Minibinder edits against UPF0102 protein ENN18_05440

Target, the bacterial UPF0102 protein ENN18_05440: MDKILAGKKGEDLAIKFLKKAGYIILARNYRDSMGEVDIIAEEDGALVFIEVKSRGSLRYGDPKEAITAHKKRQLSRTALAFINKNGLFSQRARFDVVTIQFVGGQPQFELIKNAFDVSY

Starting binder, 68 residues: VKLSDLRPVEFPAVVDGKPVTVAFQYHMEGDRPVAVFAMVLDDPDGRPLSPETLRRLKREMRRAVRRQ

Structure prediction before any mutation:
Amino acid sequence: MDKILAGKKGEDLAIKFLKKAGYIILARNYRDSMGEVDIIAEEDGALVFIEVKSRGSLRYGDPKEAITAHKKRQLSRTALAFINKNGLFSQRARFDVVTIQFVGGQPQFELIKNAFDVSY
Amino acid sequence: VKLSDLRPVEFPAVVDGKPVTVAFQYHMEGDRPVAVFAMVLDDPDGRPLSPETLRRLKREMRRAVRRQ
């Protein structure tokens, strides 16, 4: 129970952090037949597909250890399907990662813009 | 390749004996279009394309790109 609440609290905190960083949240916990995306947002005119990572992963702040090639492919396919379904071809798009680590009970955020390329 | 580097192309095709519209996202390697993603727009939540169907559609995609 506490772990489920902590995970949801971490995602809620990530959304608050992203809003302060100038992101407009378009969707949360998006799913379709291709997969899932934690957050879809807009920032500086770009469409952004965001993966949220919380404490309990491997090493802090290491994107290559945090996101497998399999996960990148799943995120890429979901993003491309979303773009095709909604006709969003003229809008710039990218993948971002938000990491959350609790240090002394306080959340520490890292935002990695353009965290990875399309994987297919 | 970055998401913003991908180009769309749509073309009519036949999949499982039915006329459909197929959408690809591709990028250029020199003059060669390289497919990254494909889906059937008429049934966007439908079943995945078989590898054989996808290979045929990639050839059709390259022809469609050249007509642009």

The site spans a target helix (R77 to K85), strand residues F49 and A93 to F95, and loops bearing M34, F89, R92, D117, V118 and Y120. The binder meets it mainly with its N-terminal loop and its second and third strands. All structures and outcomes here are computed predictions, untested by experiment. Each variant is compared with the template, the best design so far.

The variant with V36L and D45S is predicted to form a far worse interface than the template. Binder V36, on the third strand, packs against target Y120, while loop residue D45 only grazes target S33 and K85. Leucine may fit poorly beside Y120, but the variant has no reliable placement in which to check.

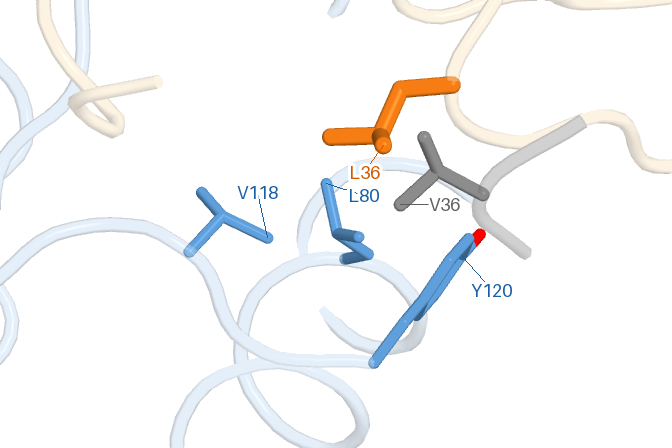
V36L near target L80, V118 and Y120, with the old side chain gray, the new one orange and target residues blue. These views use one predicted model apiece and draw its polar contacts as dashes; the description keeps to bonds found in a majority of the models.

With V36M and D45I, the modelled hold on the target is far looser. Again no dependable binding arrangement emerges. Both variants lengthen binder residue 36 and remove the charge at 45, so either change could be responsible.

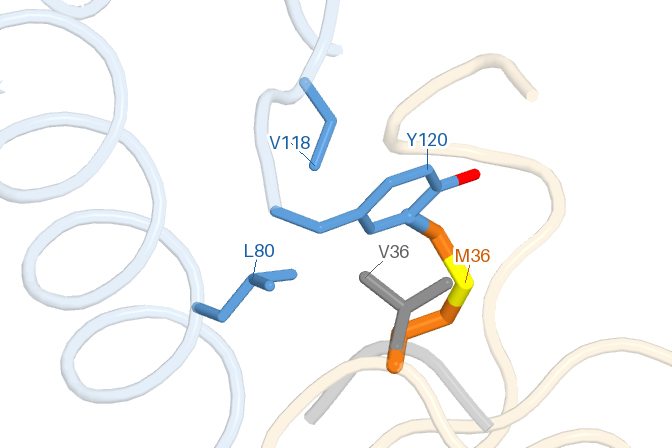
V36M near target L80, V118 and Y120.

F37Y with M39N brings a large predicted loss in affinity. On the third strand, binder F37 lies against target M34, R77, L80 and A81, and M39 against A81, N84 and K85. A hydroxyl and a short amide may suit these surfaces poorly, though the new contacts are too uncertain to read.

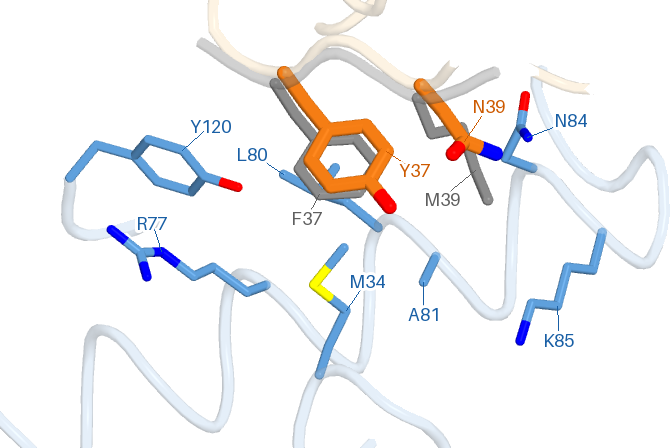
F37Y and M39N near target M34, R77, L80, A81, N84 and K85.

For L6Y with H27Y, the computed interface is far worse. Binder L6, in the N-terminal loop, rests on target L80, and H27, on the second strand, just reaches target Y120. The variant finds no settled position, perhaps because one of the larger rings crowds the site.

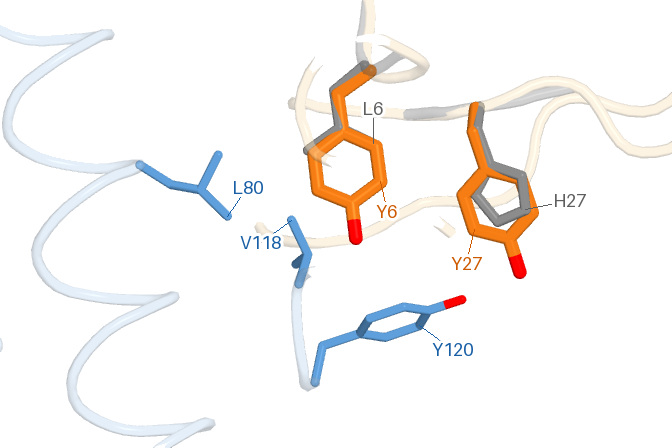
L6Y and H27Y, overlaid on the template's pose, near target L80, V118 and Y120.

S4D, A23I and Q25N together give a far looser predicted hold. Binder S4 hydrogen bonds to the backbone of target A93. On the second strand, A23 brushes target N84 and Q25 lies against target L80 and F89. With no trustworthy model of the new complex, no single edit can be blamed.

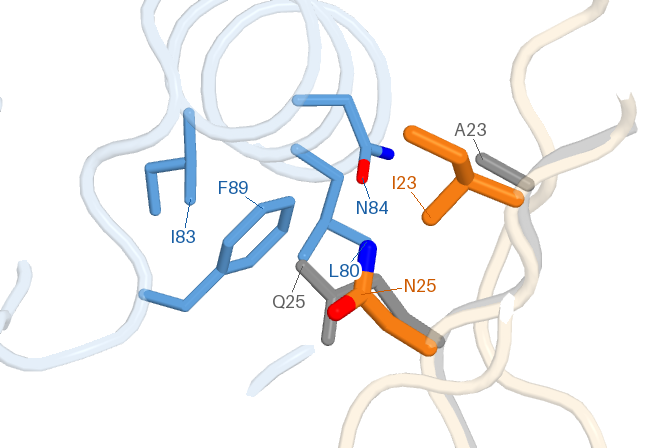
Q25N and A23I, overlaid on the template's pose, near target L80, I83, N84 and F89.

K2H with A23L is expected to cost a great deal of affinity. Binder K2 forms a salt bridge with target D117, which a shorter, mostly neutral histidine is unlikely to maintain. Leucine also adds bulk near target N84, but the variant's placement is unresolved.

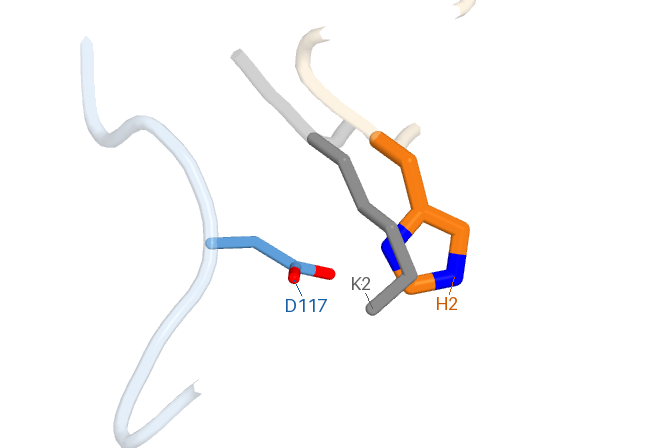
K2H, overlaid on the template's pose, near target D117.

The interface of K2Y with Q25I is predicted to be far worse. Tyrosine cannot form the salt bridge to target D117, and isoleucine replaces a flexible amide with a branched hydrocarbon beside target L80 and F89. Either may matter, as no convincing complex emerges.

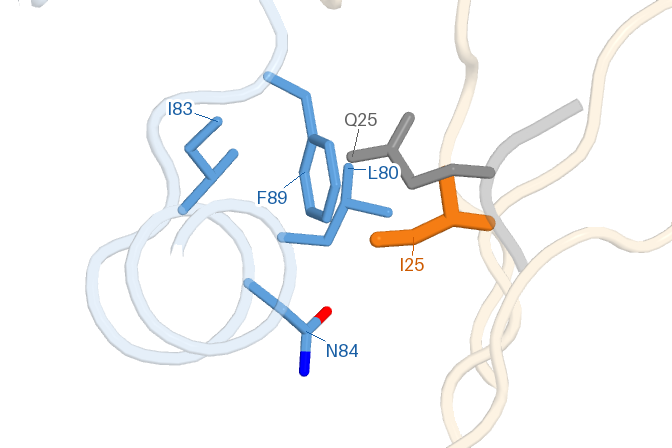
Q25I near target L80, I83, N84 and F89.

Combining K2F, L3F and Q25M loosens the modelled hold sharply. Binder L3 nestles among target F49, L80, A93, R94, F95 and V118, where a ring may be too bulky. The new contacts are unknown, and the positive charge facing target D117 is once again gone.

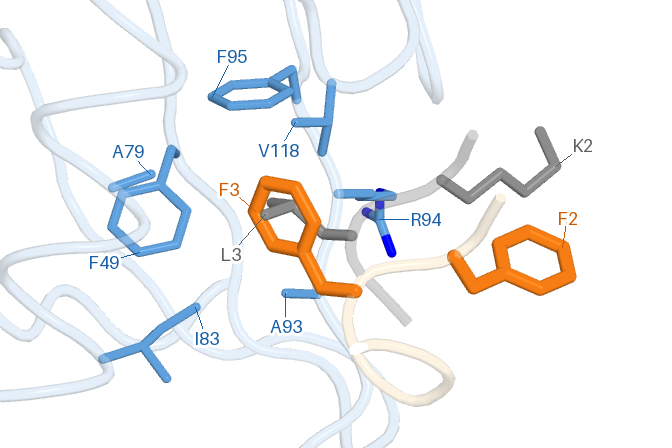
L3F and K2F near target F49, A79, I83, A93, R94, F95 and V118.

A23I with M39Q brings a predicted gain in affinity. Where alanine hardly reached target N84, binder I23 packs against both N84 and F89. Binder Q39 stays on target A81 and hydrogen bonds to N84, although both it and binder P44 lose contact with target K85. Fuller packing and a polar partner for N84 plausibly outweigh that loss. Both edits enter the template.

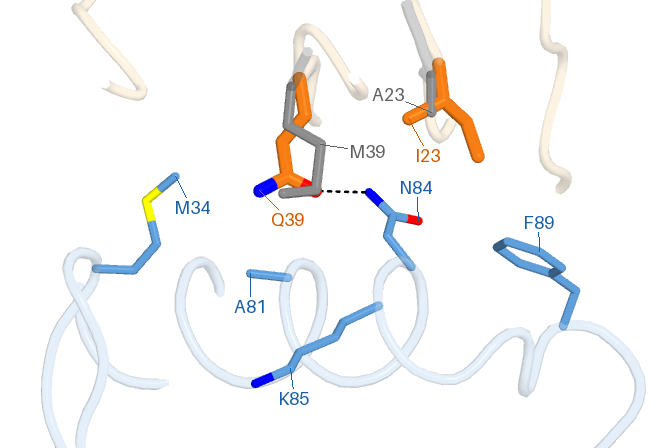
M39Q and A23I near target M34, A81, N84, K85 and F89.

With V1A, L3I and V36I, the computed interface is far worse. Binder A1 keeps the backbone hydrogen bond to target V118 but loses valine's packing there. Binder I3 gains target I83 and loses F49, while I36 still meets Y120. Isoleucine branches closer to the backbone than leucine, so it may reach less well into the pocket, though its effect is not isolated.

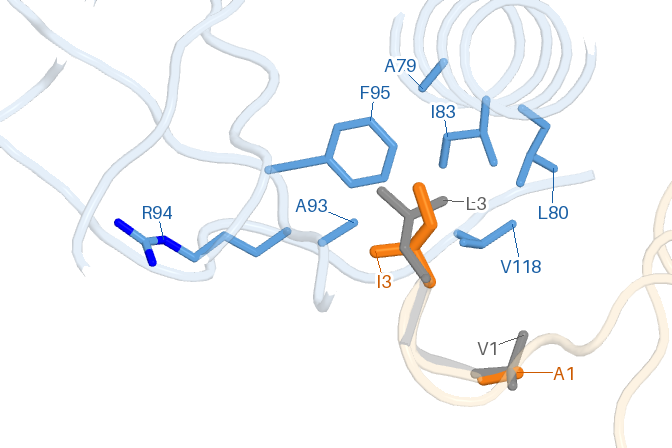
L3I and V1A near target A79, L80, I83, A93, R94, F95 and V118.

S4D with H27F tightens the predicted hold. Binder D4 keeps the hydrogen bond to the target A93 backbone and adds packing against R92, whose positive charge may suit an acidic neighbor. Binder F27 turns a marginal contact with target Y120 into packing between aromatic residues. Binder V1 stops packing on target V118. Both edits are carried forward, with the credit undivided.

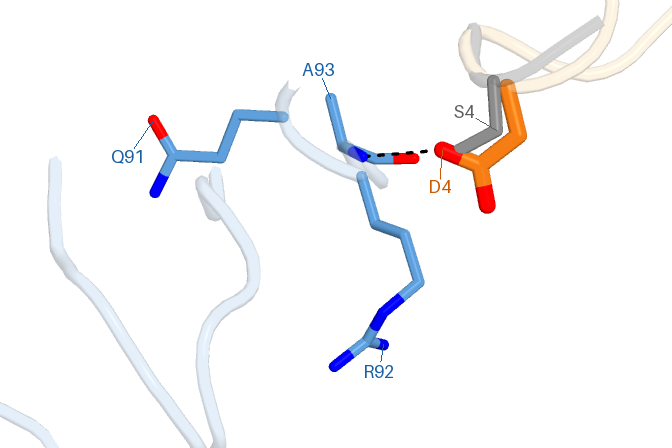
S4D near target Q91, R92 and A93.

D4S with Q39P gives a large computed loss in affinity. The first edit restores the serine that lacked contact with target R92. Proline cannot donate the hydrogen bond to target N84 and probably distorts the binder's third strand. The variant cannot be placed with confidence.

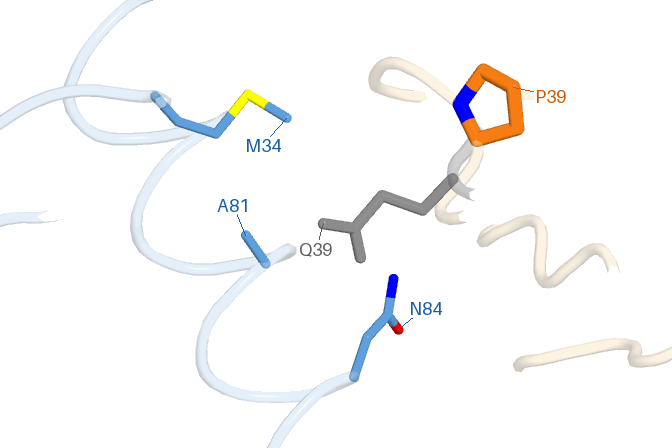
Q39P, overlaid on the template's pose, near target M34, A81 and N84.

V1M, F27R and Q39P are predicted to make a far worse interface. Binder residue 1 grows longer beside target V118, a charged chain replaces the ring against target Y120, and proline again displaces the partner of target N84. Without a credible complex, the recurring proline is only a suspect.

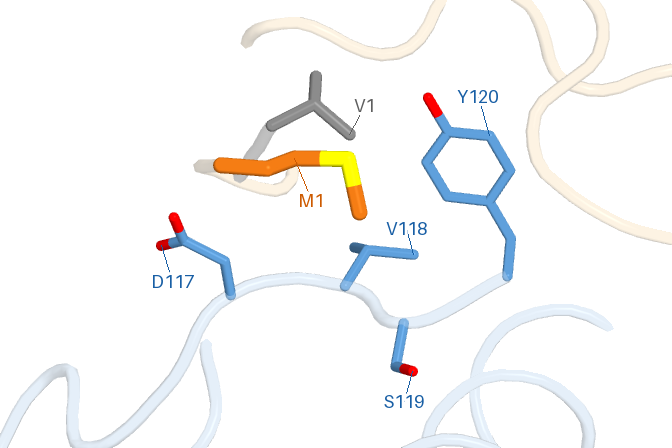
V1M, overlaid on the template's pose, near target D117, V118, S119 and Y120.

Under V1L and F37H, the modelled hold is far looser. Binder L1 keeps the backbone hydrogen bond and adds packing on target V118 and Y120. Binder H37 retains target M34 and L80 but loses R77 and A81. The smaller, more polar ring is the likelier cause, since it covers less of the helix.

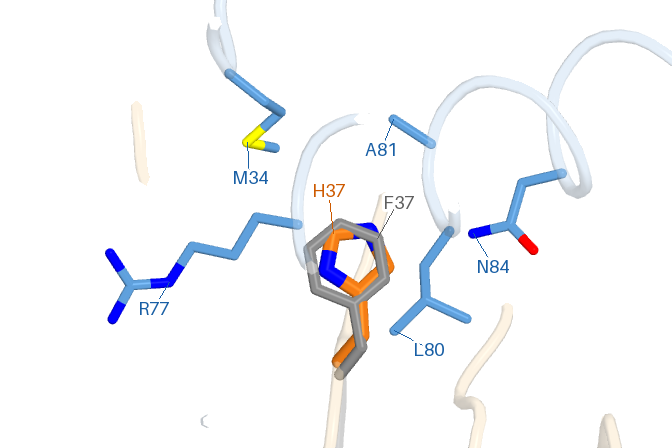
F37H near target M34, R77, L80, A81 and N84.

Q25N, T53E and M61F yield a predicted gain in affinity. Binder Q25 by now packs on target L80 and hydrogen bonds to N84, and N25 does the same. Positions 53 and 61, in the binder's helix, make no lasting target contact before or after. Elsewhere, binder V1 and L6 gain packing on target V118, and binder L41 on N84. The edited residues' own contacts do not explain the gain, which may reflect a small shift in how the binder sits. All three edits join the template.

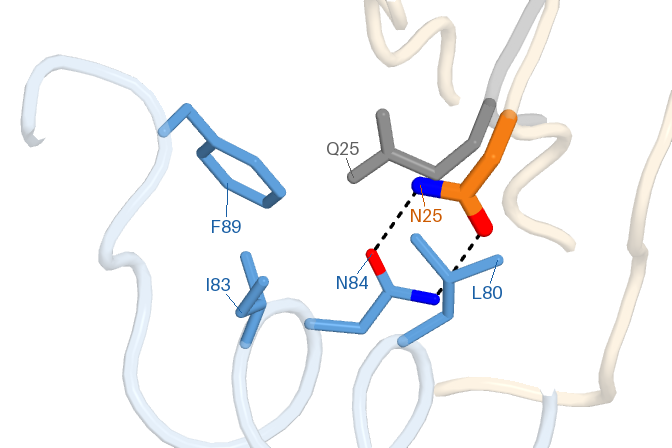
Q25N near target L80, I83, N84 and F89.

For L3M with L6F, the computed interface is worse. Binder M3 loses target F49 and R94, while F6 meets the same target L80 and V118 as leucine did. Binder V1 also stops packing on V118, and binder L41 on target N84. Methionine may fill the pocket less well, or the ring may nudge the binder aside.

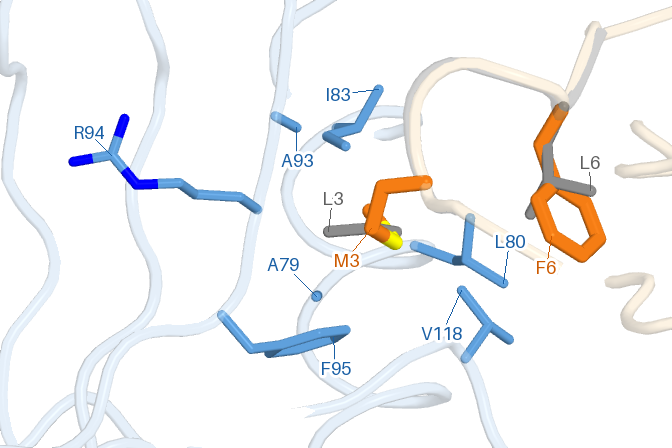
L3M and L6F near target A79, L80, I83, A93, R94, F95 and V118.

The best design carries S4D, A23I, Q25N, H27F, M39Q, T53E and M61F. It is predicted to bind far better than the start, with a confidently modelled interface. The first three of those edits fare badly as a set in the starting binder, so their value appears to depend on the surrounding residues.

Final binder: VKLDDLRPVEFPAVVDGKPVTVIFNYFMEGDRPVAVFAQVLDDPDGRPLSPEELRRLKREFRRAVRRQ

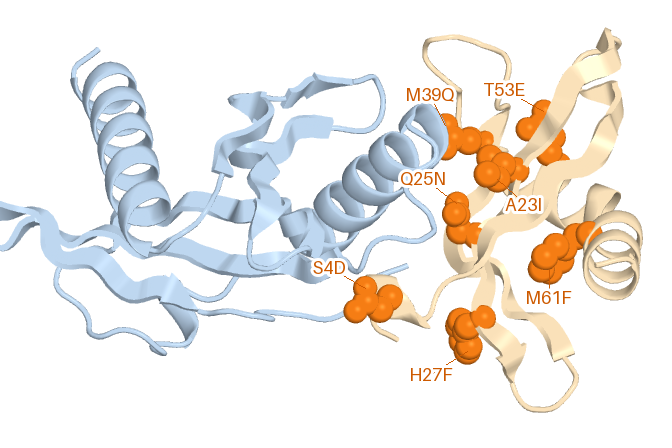
The final complex, target pale blue and binder pale orange, with side chains that differ from the start as orange spheres.

The predictions favor two hydrophobic anchors on the binder: L3 in the pocket around target F49, F95 and V118, and F37 across target M34, R77, L80 and A81. In the N-terminal loop, they favor V1 hydrogen bonding through its backbone to target V118, a positive K2 facing D117, an acidic D4 beside R92 and A93, and an aliphatic L6 on L80. On the strands, they favor hydrophobic I23 against target F89, aromatic F27 and compact V36 against Y120, and the amides N25 and Q39 as partners for N84.

The predictions disfavor variants that replace either anchor, remove the charge at binder position 2, put a ring at 6, enlarge 36 or place proline at 39. Every edit is tested in company, so these preferences are inferences from combinations.